Mutating a minibinder against a LysR substrate-binding domain

This site posed a mixed chemical problem: a binder had to cover nonpolar side chains spread across helices, a strand and loops, while also accommodating exposed backbone groups and polar side chains. The target was a LysR substrate-binding domain-containing protein from Eubacteriales, and the binder was a helical miniprotein of 92 residues.

Target sequence: MWQVGVWEPEEPVSPLLVELAEGAGCLIRACCAPHPTWNTPLDLLVVAPHGPRAVCLPRCRAALVPGDVAPPQCSAPPPIWVSYGCASRNTLTLSSLTAHSAAVAVQREFPHLGGGIVERQELVLPYSGPAPLPFLAQVGTALLLGLLP

Starting binder: MRRLSAEEVDNMSSEELVELFNAFLLFLHRRYGGGREEEMPRALREFLRENGIEVSEEAFERLLRRMRPYWRIFRPNYRRIVEAIEEEERRQ

Predicted complex (target, then binder):
């Protein structure tokens, strides 16, 4: 069972991920403290939007982080590092929105926790809210868990 | 009447899949007030029949397999999606 930590001191993402836990065989552990600690290593750390930048990331196999601001500082980044946001430098960004769908651009490939590769692509997905950044965190989590192509 | 082969289901773009999935969500909402995953195969057959989409058993199973992740991942967003579709209908 994969351990997924969600650091969400400002804008919650974990409510969008609850259904993933049931389908993916993972455990979601949310933390809204400004200085999070996890007593065990994580398979995936999800950093929610708009939080203060942590200076020390927990040990994890993969991190999904906002990429429109300076990244969280760490001396040993995890082997899988995926950024999301509006800036074109991010691995995951939105290329278009409609009232009930969104196109998410995967701008470079990355491995997912299941052992496969998420390819460069544009995915059109169901969407009508949440706000764009929490939605990208939802999509990035699903991709890293191997639940989307 | 439209026929959808297993190969066409496998080659369906994500845009095509989302369009079909969102139409199916609206159907589930209006017919059943939503739905559970275990009821999805029966509801999907009804949806396809009512929309004149003919599928073989193989095509149906592949379509169900492609739609189930969307259901699982985006179920927290379901009501917002249906509300957005209904709002567009009112503006027309």
């Amino acid at each position: 069972m994969w351990q997924v930590g969600v650091w969400e001191p400002e804008e919650p993402v974990s409510p969008l991920l609850v259904e993933l836990a049931e389908g993916a065989g993972c455990l979601i552990r949310a933390c809204c403290a400004p200085h999070p600690t996890w007593n065990t290593p994580l398979d995936l750390l999800v950093v929610a939007p708009h939080g203060p930048r942590a200076v020390c990331l927990p040990r994890c196999r993969a991190a999904l982080v906002p990429g429109d601001v300076a990244p969280p500082q760490c001396s040993a980044p995890p082997p899988i590092w995926v950024s999301y946001g509006c800036a074109s430098r991010n691995t995951l960004t939105l290329s278009s929105l409609t009232a009930h769908s969104a196109a998410v651009a995967v701008q470079r490939e990355f491995p997912h926790l299941g052992g496969g590769i998420v390819e460069r692509q544009e995915l059109v997905l169901p969407y009508s809210g949440p706000a764009p950044l929490p939605f990208l965190a939802q999509v990035g989590t699903a991709l890293l868990l191997g639940l989307l192509p | 009447m439209r026929r959808l082969s297993a190969e066409e289901v496998d080659n369906m773009s994500s845009e095509e899949l989302v369009e079909l999935f969102n139409a199916f969500l609206l159907f589930l909402h209006r017919r059943y007030g939503g739905g559970r995953e275990e009821e999805m195969p029966r509801a999907l057959r009804e949806f396809l029949r009512e929309n004149g989409i003919e599928v073989s058993e193989e095509a149906f199973e592949r379509l169900l397999r492609r739609m189930r992740p969307y259901w699982r991942i985006f179920r927290p967003n379901y009501r917002r999606i249906v509300e957005a579709i209904e709002e567009e209908e009112r503006r027309q």

Every structure here was computed, and every verdict on binding was a prediction from the modelled interface rather than a measurement.

At the start, binder helix 2 lay along target Val124 to Pro126 and reached target His100. Binder helix 4 spanned the site from target Glu19 to His100, passing target Phe135 and Gln138. Each candidate was made from, and compared with, the best design so far, called the parent.

1. The mutation p.Ile85Leu was predicted to be tolerated, leaving the parent in place. Either isomer rested against target His100, which suggested some freedom in side-chain shape. Elsewhere, contacts with target Leu16 and Leu20 were lost and those around Ser128 rearranged.

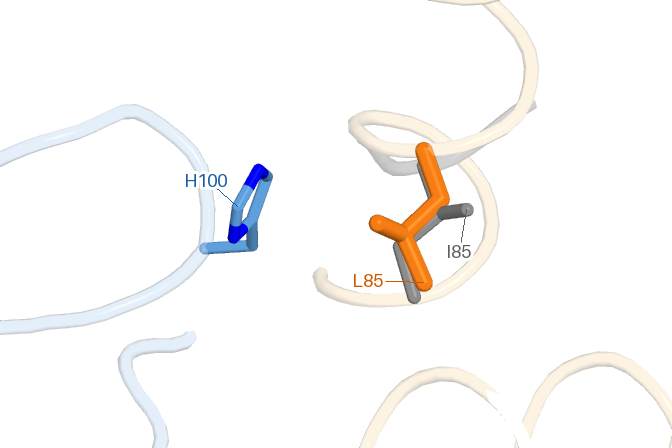
Binder p.Ile85Leu beside target His100, with the old side chain gray, the new one orange and the target blue. Here and below, any dashes link polar atoms that lie close in one sampled model; the text goes by what most predictions agree on, which may be fewer bonds.

2. With p.Ser14Met, the prediction was again neutral, and the mutation was not kept. Serine had hydrogen-bonded to the backbone of target Val124. Methionine gave up that bond but touched target Leu123 as well as Val124, so added nonpolar contact may have offset the loss.

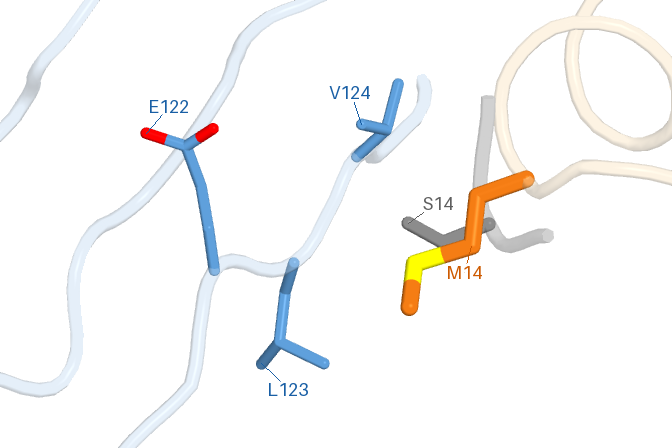
Binder p.Ser14Met with target Glu122, Leu123 and Val124.

3. The pair p.Glu15Gly + p.Glu88Asp was predicted to be tolerated but did not displace the parent. Glycine surrendered most of the contact with target Val124, while the shorter aspartate still hydrogen-bonded to target His100. Binder Asn77 also gained a bond to the backbone of target Gly129.

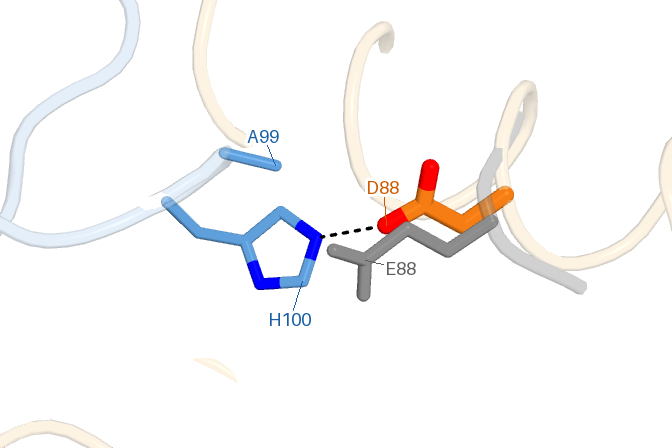
Binder p.Glu88Asp near target Ala99 and His100.

4. Combining p.Asn22Gln + p.Arg72His was predicted to be severely damaging. In the parent, binder Asn22 hydrogen-bonded to both the backbone and side chain of target His100, and binder Arg72 only grazed target Glu19. The candidate could not be placed reliably on the target, so its contacts offered no explanation, and neither mutation could be blamed alone.

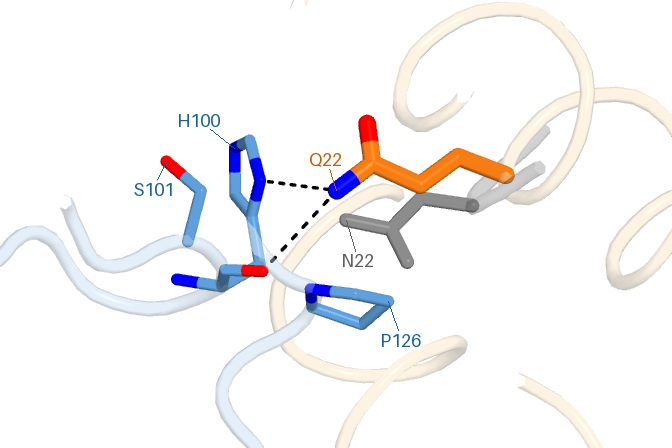
Binder p.Asn22Gln with target His100, Ser101 and Pro126.

5. On its own, p.Asn22Arg was predicted to be damaging. Arginine still touched and hydrogen-bonded to target His100 but lost the bond to its backbone, and hydrogen bonds to target Val124 and Ser128 also disappeared. A short amide probably matched the distance to that backbone better than a long, charged side chain did.

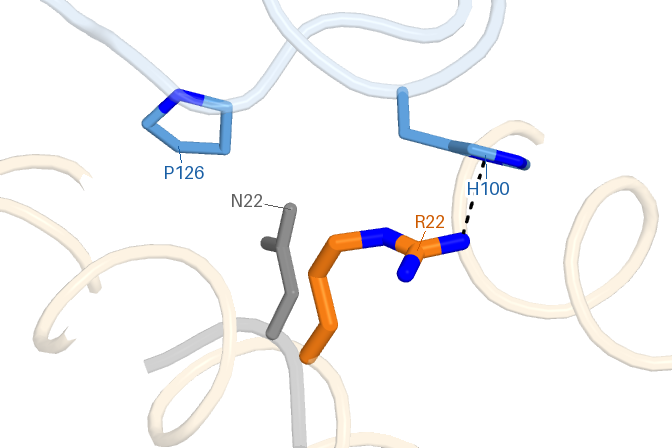
Binder p.Asn22Arg beside target His100 and Pro126.

6. The candidate p.Asn77Met + p.Arg80Trp was predicted to be tolerated, and the parent stayed. Methionine exchanged a hydrogen bond to target Gln138 for contact with target Tyr127 and Phe135, plausibly a fair trade. Tryptophan preserved the contacts with target Ser128 and Gly129 and extended to Pro130, without net benefit for the pair.

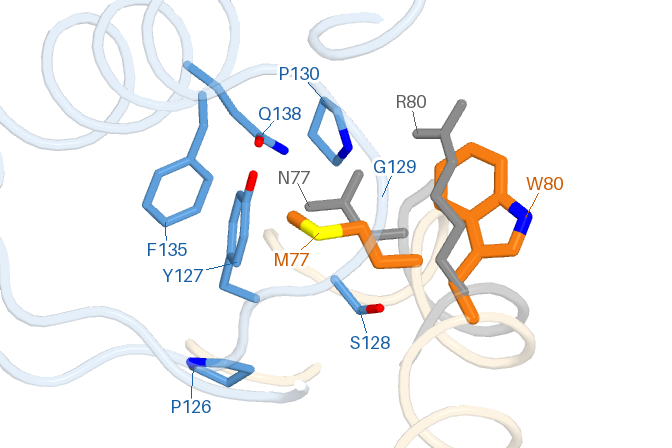
Binder p.Asn77Met + p.Arg80Trp with target Pro126 through Pro130, Phe135 and Gln138.

7. For p.Ile73Phe + p.Glu88Leu, the predicted effect was severely damaging. Binder Ile73 had nestled among target Leu20, Ala142, Leu147 and Leu148, and binder Glu88 had hydrogen-bonded to target His100. An aromatic ring might have crowded that pocket, and a leucine side chain could not supply the bond, but no trustworthy complex emerged to support either explanation.

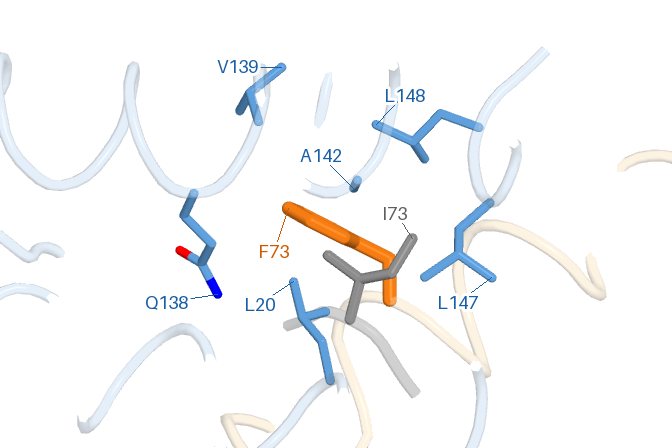
Binder p.Ile73Phe among target Leu20, Ala142, Leu147 and Leu148.

8. The mutation p.Arg80Gly was predicted to be advantageous, and this candidate became the parent. Arginine had lain against target Ser128 and Gly129, with its backbone hydrogen-bonded to Ser128, whereas glycine hardly reached Ser128. Losing these contacts did not explain the gain.

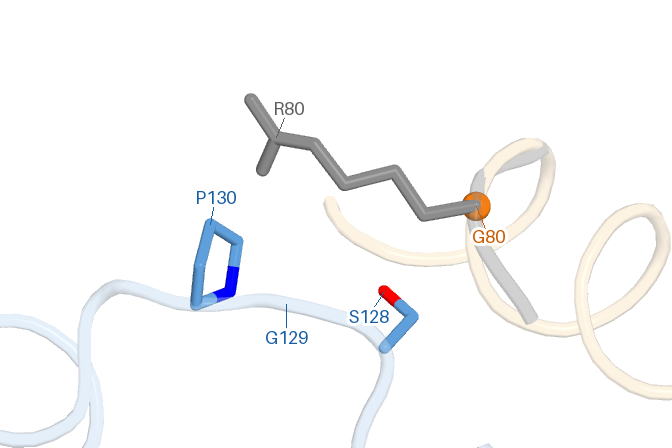
Binder p.Arg80Gly beside target Ser128, Gly129 and Pro130.

9. On the new parent, p.Ile81Val was predicted to be severely damaging. Isoleucine had pressed against target Pro126 and Ser128, but valine only brushed nearby residues. Contacts with target Val139 and Leu16 vanished too, as did the bond from binder Asn77 to target Gln138. Removing a single carbon apparently unsettled the seating of helix 4.

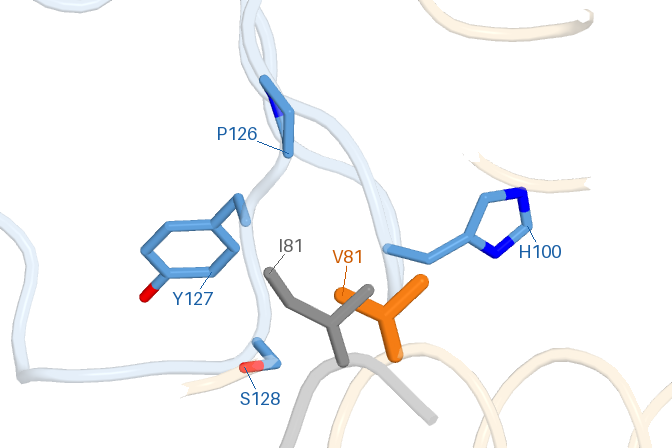
Binder p.Ile81Val with target His100, Pro126, Tyr127 and Ser128.

10. Together, p.Ile73Val + p.Arg75Lys were predicted to be advantageous, and both were carried forward. Valine lost target Leu147 but kept Leu20, Ala142 and Leu148, along with its own backbone bond to target Gln138. Lysine stayed against target Glu19, without the salt bridge in this model. Binder Phe74 newly reached target Leu148, perhaps reflecting a closer fit, although the mutations' contributions could not be separated.

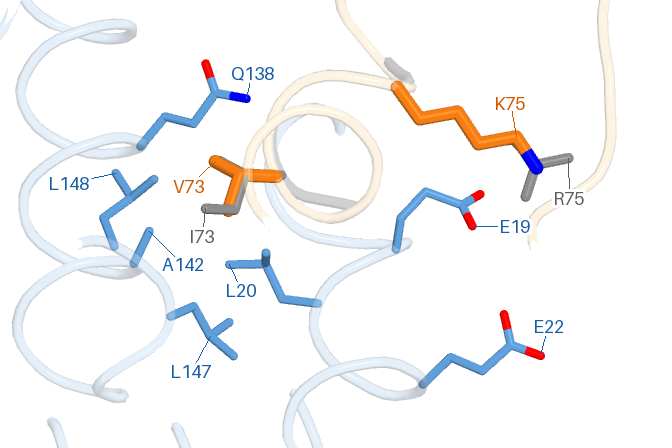
Binder p.Ile73Val + p.Arg75Lys with target Glu19, Leu20, Gln138, Ala142 and Leu148.

11. The combination p.Arg66Lys + p.Asn77Ala was predicted to be damaging. Neither residue at binder position 66 held a steady target contact. Alanine lost the hydrogen bond to target Gln138, although its backbone bonded to target Ser128, and binder Pro76 left target Leu16. The contacts pointed toward position 77 without isolating it.

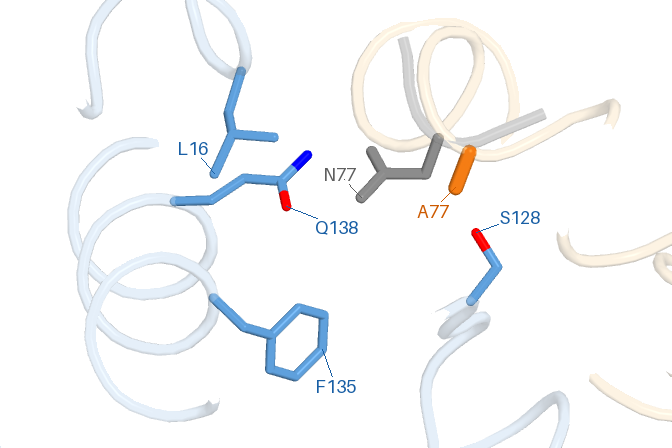
Binder p.Asn77Ala with target Leu16, Ser128, Phe135 and Gln138.

12. Pairing p.Trp71Tyr + p.Asn77Ala was likewise predicted to be damaging. Binder position 71 made no lasting target contact with either ring, and alanine again traded target Gln138 for Ser128. The shared mutation became the likelier cause, though an effect of tyrosine within the binder remained possible.

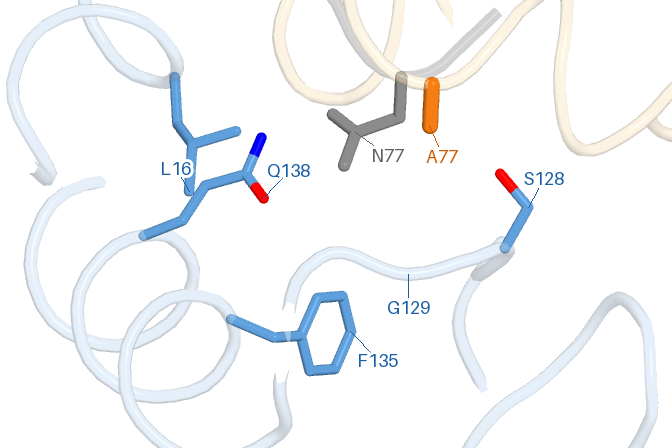
Binder p.Asn77Ala near target Ser128, Gly129, Phe135 and Gln138.

13. With p.Arg66Lys + p.Pro69Ala, the predicted effect was advantageous, and both entered the parent. Each new residue met target Pro149, as did binder Tyr70, while binder Ser14 reached target Leu123. In exchange, Tyr70 lost its bond to the target Val124 backbone and its contact with Leu125, and binder Val73 left target Leu20. Replacing proline restored a backbone NH and may have relaxed helix 4, but that mutation was never tested alone.

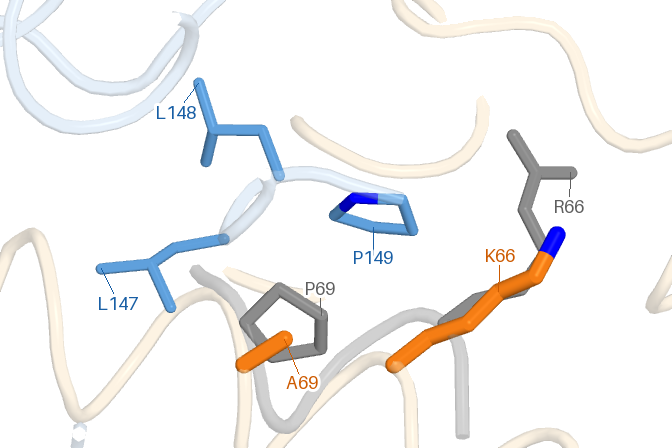
Binder p.Arg66Lys + p.Pro69Ala beside target Leu147, Leu148 and Pro149.

14. The charge reversals p.Glu38Arg + p.Glu83Arg were predicted to be tolerated and were not retained. Neither binder position, in helix 3 or helix 4, engaged the target steadily before or after, consistent with the neutral result.

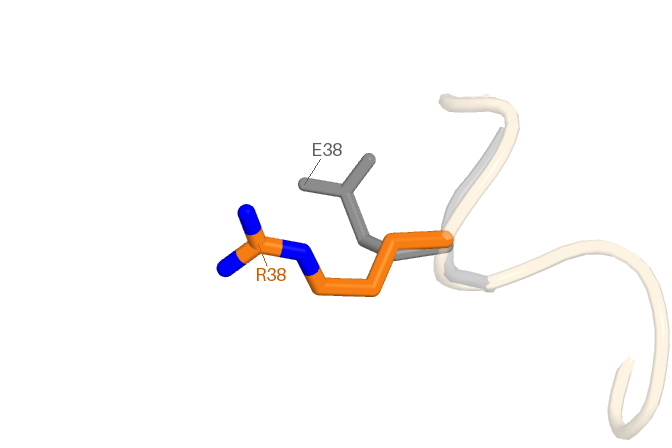
Binder p.Glu38Arg, with no target residue close enough to draw.

15. The candidate p.Phe74Leu + p.Lys75Ala was predicted to be severely damaging. Phenylalanine had bridged target Leu125, Pro126, Phe135, Gln138, Val139 and Leu148, whereas leucine reached only Pro126. Alanine still touched target Glu19 but could not form the salt bridge that lysine made in this parent. Binder Asn77 also lost its bond to target Gln138, although binder Tyr70 recovered its earlier strand contacts. The missing ring was a plausible cause, confounded by the missing charge.

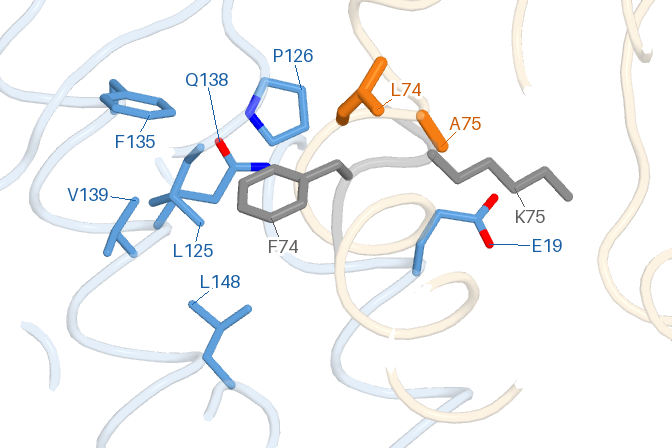
Binder p.Phe74Leu + p.Lys75Ala with target Glu19, Leu125, Pro126, Phe135 and Val139.

16. Tested alone, p.Asn77Ala was predicted to be damaging. The bond to target Gln138 again gave way to one between the binder backbone and target Ser128. Despite new contacts with target Leu20 and His100, binder Phe74 lost target Gln138 and Val139, and binder Pro76 lost target Leu16. Since methionine had been tolerated in candidate 6, alanine probably suffered from offering neither the side-chain bond nor substitute packing.

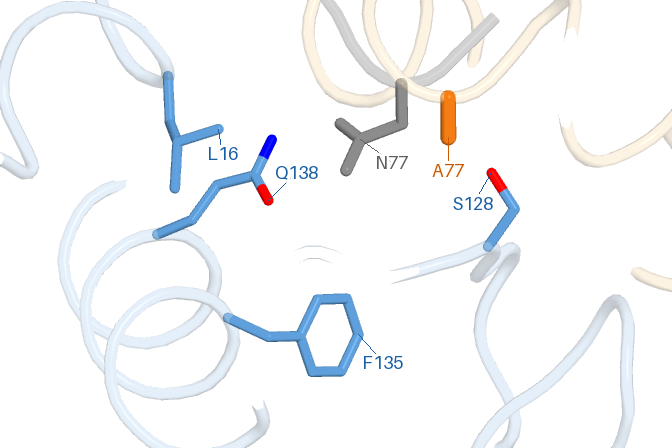
Binder p.Asn77Ala among target Leu16, Ser128, Phe135 and Gln138.

17. For p.Asn22Phe + p.Ala84Val, the predicted effect was severely damaging. Phenylalanine touched target His100 and Pro126 but lost the bond to the His100 backbone, while valine reached target His100 as well as Ala99. Binder Phe74, Ile81 and Ile85 lost target Val139, Pro126 and His100, respectively. Added bulk at either position may have wedged the surfaces apart.

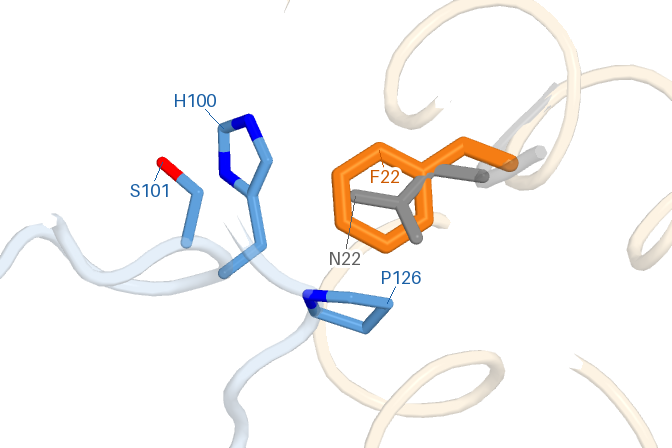
Binder p.Asn22Phe with target His100, Ser101 and Pro126.

The best design overall was candidate 13, carrying p.Arg66Lys + p.Pro69Ala + p.Ile73Val + p.Arg75Lys + p.Arg80Gly. Against the start, this set was predicted to be strongly advantageous, and its interface was modelled with confidence.

Final binder: MRRLSAEEVDNMSSEELVELFNAFLLFLHRRYGGGREEEMPRALREFLRENGIEVSEEAFERLLRKMRAYWRVFKPNYRGIVEAIEEEERRQ

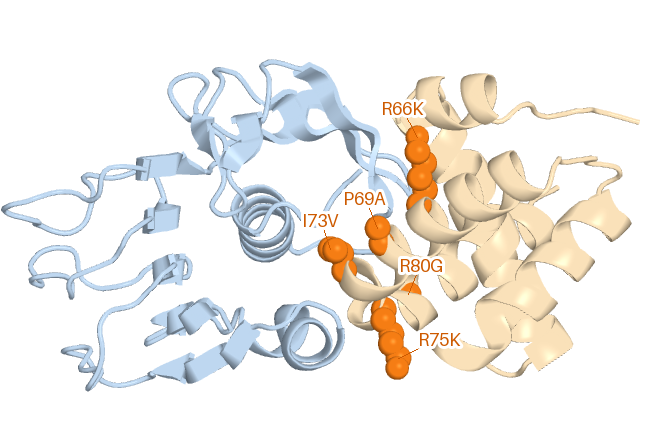
The final complex, with the target pale blue, the binder pale orange and side chains that differ from the start as orange spheres.

The predictions favored a nonpolar center on the binder: aromatic Phe74 between the target strand and target Phe135 and Val139, a full-length Ile81 against target Pro126, and a compact aliphatic residue at 73 beside target Ala142 and Leu148. Binder Val18, Phe21 and Tyr70 also covered target Pro126 but were never varied. Around that center, the models favored short amides, with binder Asn22 bonded to the target His100 backbone and binder Asn77 to target Gln138, although methionine at 77 was tolerated in a pair. At the rim, they favored binder Lys66 and Ala69 together by target Pro149, binder Lys75 by target Glu19, and glycine at binder position 80. Binder positions 14, 15, 38, 83, 85 and 88 each accepted a substitution. The changes to avoid, by these predictions, were valine at 81, alanine at 77 and larger residues at 22, and, on the weaker evidence of paired mutations, phenylalanine at 73 and leucine at 74.